The target is a bacterial VOC family protein.

Target sequence: MNPPSSPARILAYDHIGIRVSDRRRAMAFYQALGFVESASFPLFEANEMLSPDGVRINLIFNGARTRDAHNVLLDAPVKRPGMTHPAFIVDDLQALQRWLGEEGIVITEGPHHIGPRRVALFIRDPDGNVLEFNQLVEGDAQ

Starting nanobody, numbered sequentially along the chain: QVQLQESGGGLVQAGGSLRLSCAASGSLSRFKQVGWYRQAPGKQREFVAISFLGRTKEAGSVKGRFTISRDNAKNTVYLQMNSLEPEDTAVYYCNVIRKLENYWGQGTQVTVSA

Modelled complex:
Amino acid sequence: MNPPSSPARILAYDHIGIRVSDRRRAMAFYQALGFVESASFPLFEANEMLSPDGVRINLIFNGARTRDAHNVLLDAPVKRPGMTHPAFIVDDLQALQRWLGEEGIVITEGPHHIGPRRVALFIRDPDGNVLEFNQLVEGDAQ
Amino acid sequence: QVQLQESGGGLVQAGGSLRLSCAASGSLSRFKQVGWYRQAPGKQREFVAISFLGRTKEAGSVKGRFTISRDNAKNTVYLQMNSLEPEDTAVYYCNVIRKLENYWGQGTQVTVSA
């Protein structure tokens, strides 16, 4: 008789899925952030995107087109439960700000401190999905 | 408008090496991401290697064999291809992204014979 299998473990965070409406427009946006398509899943109307440092997201290309990059959770007057946005760590938020400006990507919020050890800024993709970027900073006594 | 011109393709035996070059109009330093893609007959264009802000990533199928680099003084992106296999046969395209737009060269053919 074989012994029972060991219990399953949740080992790591892998990715988030981001629904988008226009493949060409979304691909250009996420590529400008350093992602590249690493796999295609046409039966699911989706792909896998990777950054050079191994950050993984999926784009899901079956989203309905929206006007003015409207976010269905943030911009609605009634706040419904749901996943709001992914957040990423970056090594240099000031360099990111320059990079976003050169690409024509508007910073929608921040940069500002979120607690003593974190500075964050927010952007939106062309469909209104919110992305947060954080730099972890050393706290000073002063 | 960005113009890209690939060169350095050709016929090579399996196990051989090639270096592809991509000349860019204007200053190459203005592009945060530069990359190489390829398209084999009957297949979709696929990622080969990118350089983004000094960091690189290669597709799993070419990792350890292909290396992307850039020379800003020469306005040129390179793809060094070593240990070539017949499965690497494709048209290779240079790509840059600026202001949320993709720009592509016309491609250079690489053919790897058994």

All structures and outcomes here are computed, with each effect judged from a predicted interface and nothing measured in the lab.

## Round 1: F52H + I97L

Binder F52, in CDR2, packs against target L33, G34 and W99, while binder I97, in CDR3, rests on target Q31 and A32. Together, F52H + I97L is expected to enhance affinity, and the variant becomes the current lead.

H52 keeps target L33 and G34 but loses W99, and L97 retains both partners. Elsewhere, binder L100 gains a backbone hydrogen bond to target E103, and binder Q33 loses its bond to the backbone of target F35. Leucine may fit the target helix better, but neither edit can be credited alone.

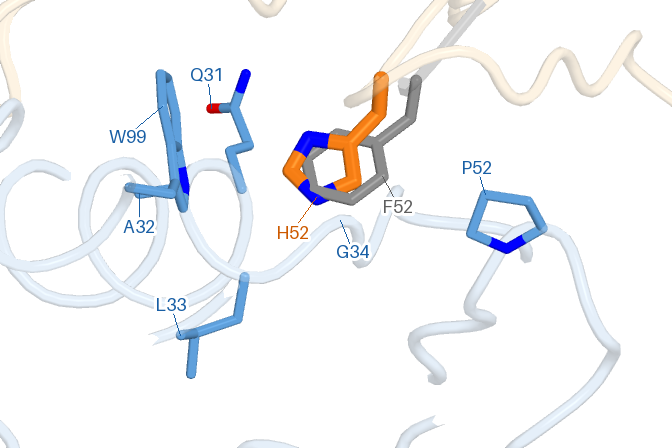
F52H near target L33, G34 and W99, with the old side chain gray, the new one orange and target residues blue. These views use one predicted model apiece and draw its polar contacts as dashes; the description keeps to bonds found in a majority of the models.

## Round 2: I50A + L97I

I50A + L97I shortens the CDR2 residue that touches target V36 and restores isoleucine opposite target Q31 and A32. The result is a large predicted loss, and the current lead stays.

The variant cannot be placed reliably on the target. Since the starting design accommodates I97, lost hydrophobic contact with target V36 is the likelier cause, although I50A is not tested alone.

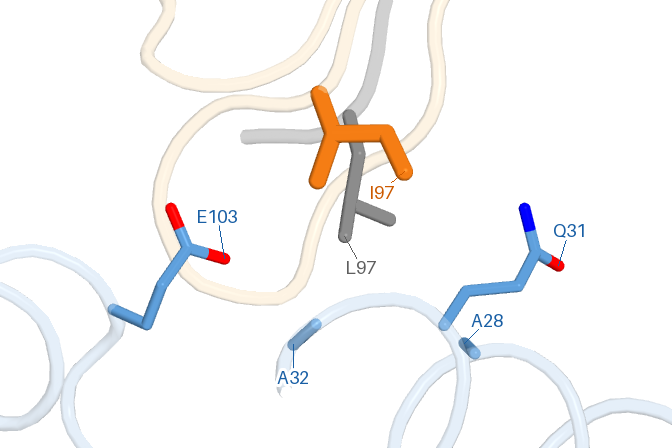
L97I near target A28, Q31 and A32, with the variant laid onto the earlier design's pose.

## Round 3: Q33E + L97A

Binder Q33, in CDR1, hydrogen-bonds to the backbone of target Q31, and binder L97 covers target Q31 and A32. Q33E + L97A is predicted to destabilize the complex severely and is dropped.

No dependable binding arrangement emerges. Charged glutamate cannot donate a hydrogen bond as glutamine can, and alanine removes most of leucine's packing surface, so either edit could be responsible.

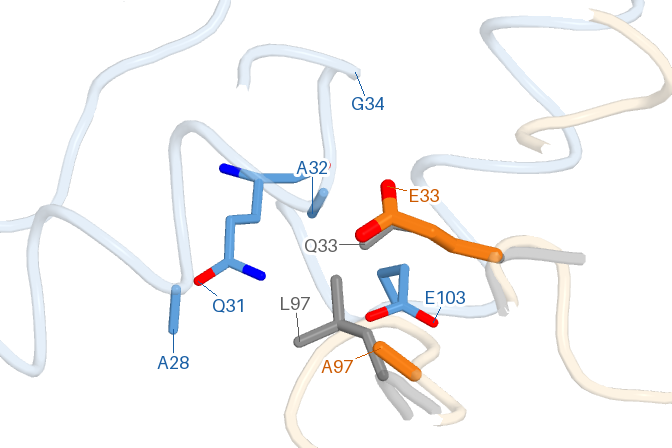
Q33E + L97A near target Q31, A32 and G34, with the variant overlaid on the earlier design's pose.

## Round 4: K99R

K99R replaces a CDR3 lysine that lies against target E102 and E103, hydrogen-bonding to the backbone of E102 and through its own backbone to E103. Predicted affinity is essentially unchanged, and the current lead keeps lysine.

Arginine preserves both bonds but not the packing, and binder L100 loses contact with target F29. The conserved bonds and positive charge may explain why the exchange matters so little.

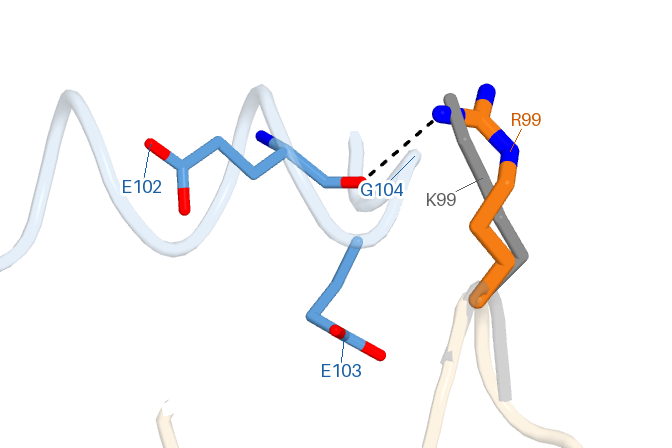
K99R beside target E102, E103 and G104.

## Round 5: R98L + L100V

In CDR3, R98 only grazes target E103, whereas L100 packs against target F29 and I105 and makes a backbone hydrogen bond to target E103. R98L + L100V is expected to reduce affinity sharply and is not kept.

The binder's placement becomes uncertain. Valine may be too short to reach the hydrophobic pair, while R98L removes a positive charge near target glutamates. The two effects cannot be separated here.

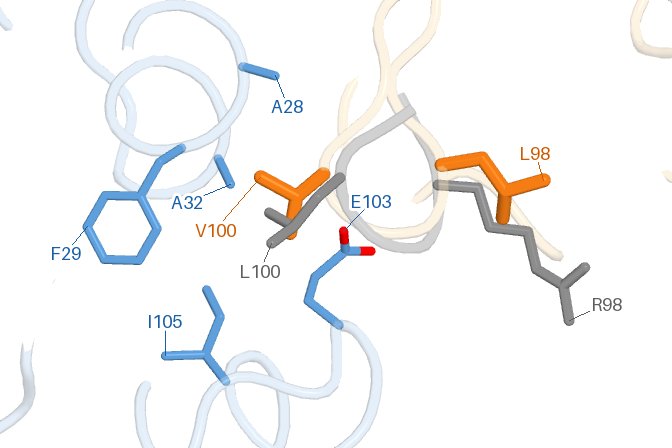
R98L + L100V with target F29, E103 and I105.

## Round 6: L100Y

L100Y puts an aromatic ring in place of the binder leucine that contacts target F29 and I105. This single edit brings a large predicted loss, so leucine stays.

With no reliable model of the complex, tyrosine's contacts are unknown. The site plausibly suits a compact aliphatic group and cannot accommodate a rigid ring with a polar hydroxyl.

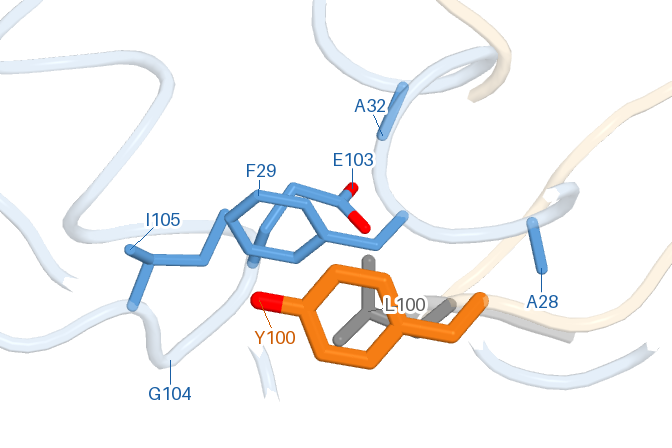
L100Y among target F29, A32, E103 and I105.

## Round 7: I50L

Binder I50 sits against V36 on a target strand, and I50L moves its side-chain branch without changing its size. The edit is predicted to destabilize the complex and is set aside.

L50 still touches target V36, and binder L97 adds contact with target A28, so the contacts do not explain the loss. Isoleucine's shape may simply fit this position better.

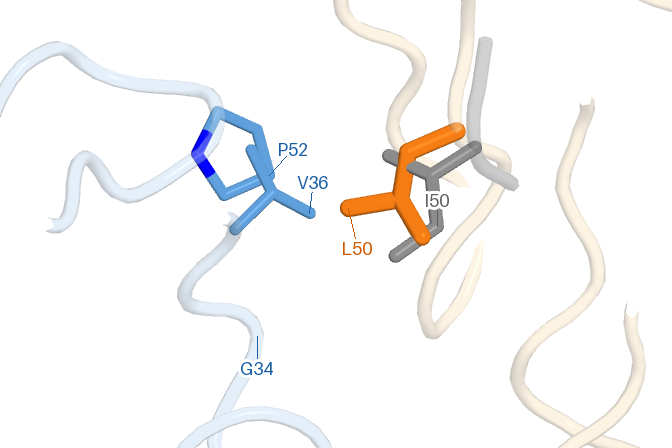
I50L near target G34, V36 and P52.

## Round 8: K57E

K57E reverses the charge of a CDR2 residue that leans on P52 in a target loop. It is expected to reduce affinity greatly, leaving the current lead in place.

The prediction settles on no trustworthy orientation. Target P52 is followed by the acidic D53, so repulsion of the new glutamate is a reasonable inference.

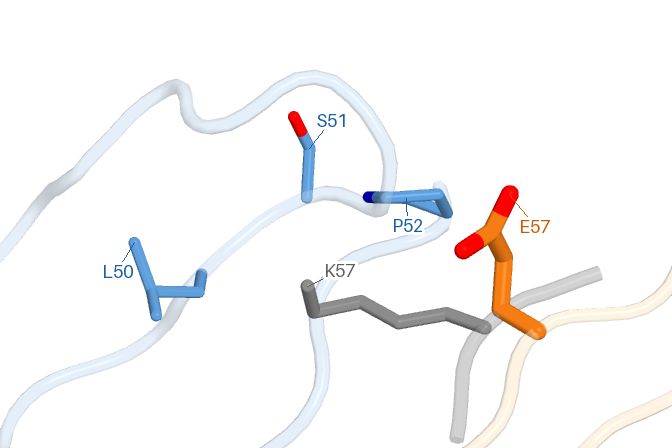
K57E beside target L50, S51 and P52.

## Round 9: K57G + K99R

K57G + K99R removes the binder side chain resting on target P52 and again places arginine opposite target E102 and E103. The pair yields a large predicted gain and is carried forward in the current lead.

G57 only brushes target P52, and R99 keeps both hydrogen bonds. Target Q31 loses its bond to binder Y37 but gains bonds to binder Q33 and N95, along with packing from Q33. Because K99R alone is neutral, the gain probably depends on K57G. Glycine's small size or flexibility may let the binder settle more favorably around target Q31.

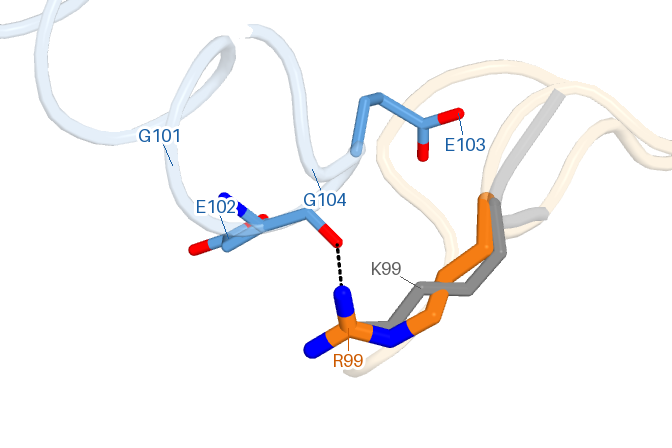
K99R with target G101, E102, E103 and G104.

## Round 10: L53I + R98L

Binder L53, in CDR2, packs against target W99, and binder R98 has marginal contact with target E103. L53I + R98L is predicted to destabilize the complex strongly and is discarded.

I53 still meets target W99, but L98 has no consistent partner. Binder Q33 and N95 lose their newly gained bonds to target Q31, and binder L100 separates from target F29. Altered branching or lost charge may shift the wider interface, though neither is isolated.

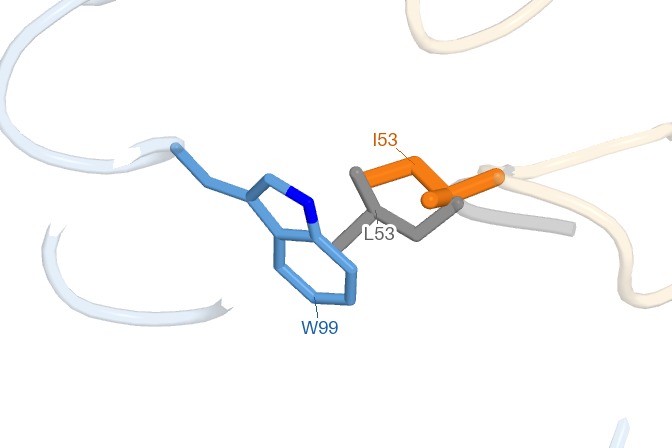
L53I next to target W99.

## Round 11: L97Y

L97Y enlarges the binder side chain lying on target Q31 and A32. A large predicted loss follows, and the current lead is unchanged.

The variant has no well-defined position on the target. Tyrosine is probably too bulky for this close approach to the helix and may disturb the hydrogen bonds around target Q31.

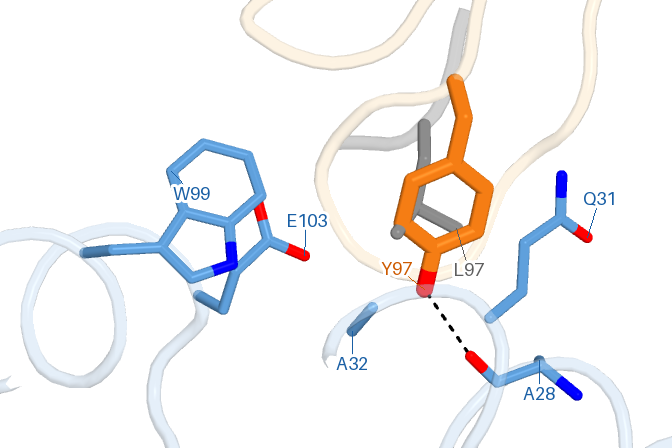
L97Y near target A28, Q31, A32 and W99.

## Round 12: L53D + R55L

L53D + R55L alters two CDR2 residues: L53, which contacts target W99, and R55, which forms a salt bridge with target D53. The combination is expected to reduce affinity substantially and is not adopted.

New contacts cannot be assigned with confidence. Aspartate is a poor partner for a hydrophobic ring face, and leucine cannot form a salt bridge, so both edits may contribute.

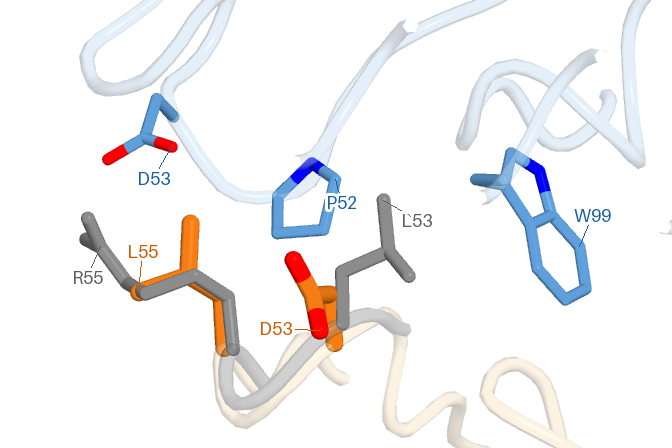
L53D + R55L with target P52, D53 and W99.

## Round 13: L53I + L97V

L53I + L97V puts beta-branched residues in place of two binder leucines, one on target W99 and the other on target Q31 and A32. The predicted loss is large, and both leucines stay.

No credible docking arrangement results. Valine may fall short of the target helix, but L53I also appears in the unfavorable pair of round 10, so the cause remains unresolved.

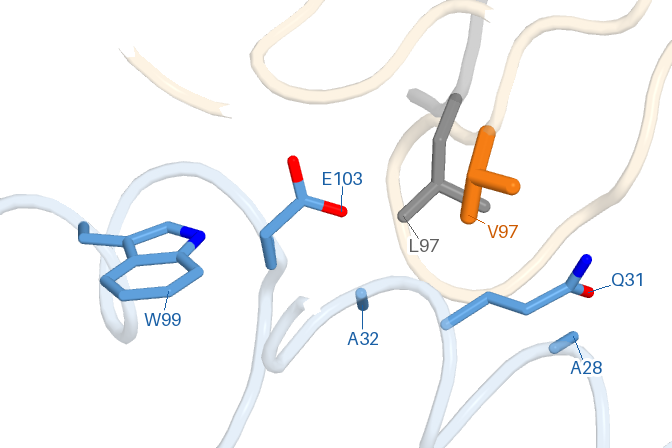
L97V near target A28, Q31 and A32.

## Round 14: T56I

T56I makes a CDR2 residue more hydrophobic where it scarcely reaches target P52. Affinity is expected to stay about the same, and the current lead retains threonine.

Isoleucine makes equally faint contact, so its added nonpolar surface probably finds little to bury against.

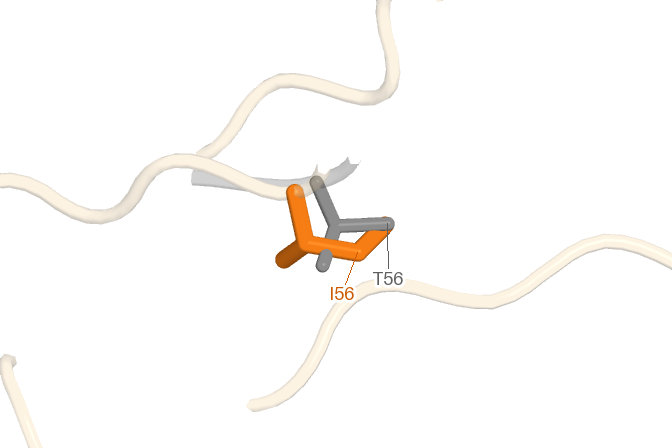
T56I, with no target residue close enough to be drawn.

## Round 15: Q33N

Binder Q33 packs against target Q31 and hydrogen-bonds to it, including to its backbone. Q33N, which shortens the side chain by one carbon, is predicted to stabilize the complex and joins the current lead.

N33 keeps the hydrogen bonds but now packs against target W99, while binder L97 gains contact with target A28. The shorter amide may allow a snugger fit without giving up its polar partners.

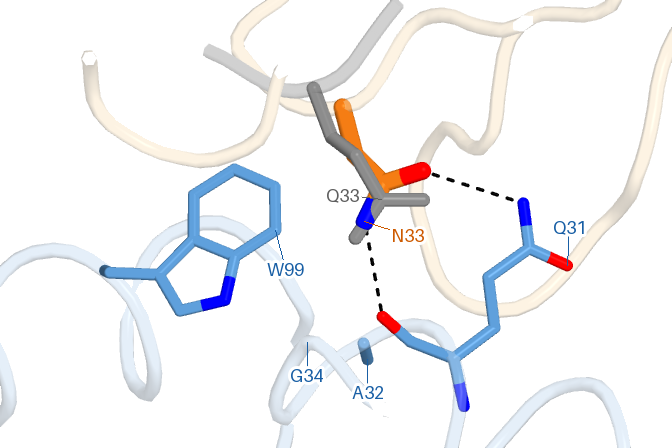
Q33N among target Q31, A32, G34 and W99.

## The resulting design and the target's preferences

The best design overall carries Q33N + F52H + K57G + I97L + K99R, a large predicted gain over the start.

Final sequence: QVQLQESGGGLVQAGGSLRLSCAASGSLSRFKNVGWYRQAPGKQREFVAISHLGRTGEAGSVKGRFTISRDNAKNTVYLQMNSLEPEDTAVYYCNVLRRLENYWGQGTQVTVSA

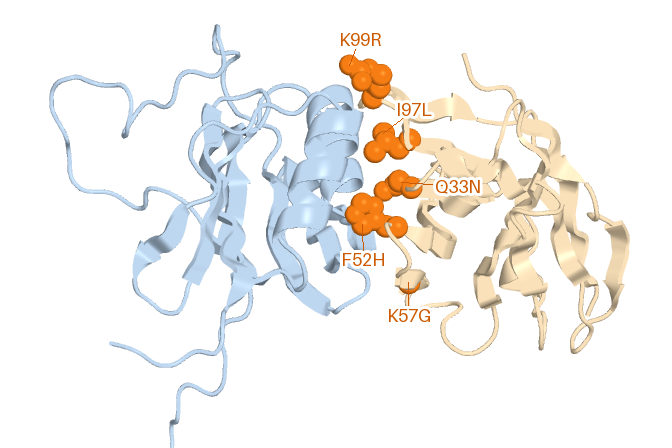
The whole final complex, with the target pale blue, the binder pale orange and side chains that differ from the start as orange spheres.

The predictions favor closely fitted hydrophobic side chains: binder L97 on target A28, Q31 and A32, binder L100 on target F29 and I105, and binder I50, with framework F47, on target V36. Target W99 is covered by binder K32, N33, L53 and H52, which reaches it in the final model.

The favored polar contacts center on target Q31, which hydrogen-bonds to the neutral amides of binder N33, N95 and N102. Basic residues face the acidic sites, with salt bridges from binder K32 to target E102 and from binder R55 to target D53. Binder R98 and R99 bond to the backbone of target E102, and lysine serves about equally at position 99. Glycine appears preferred at binder position 57, while position 56 tolerates threonine or isoleucine.

In the binder, the predictions disfavor tyrosine at 97 or 100, glutamate at 57 and even leucine at 50. Shrinking the aliphatic contacts, replacing L53, placing an acid at 33 and removing arginine at 55 or 98 also accompany predicted losses, though only in paired edits.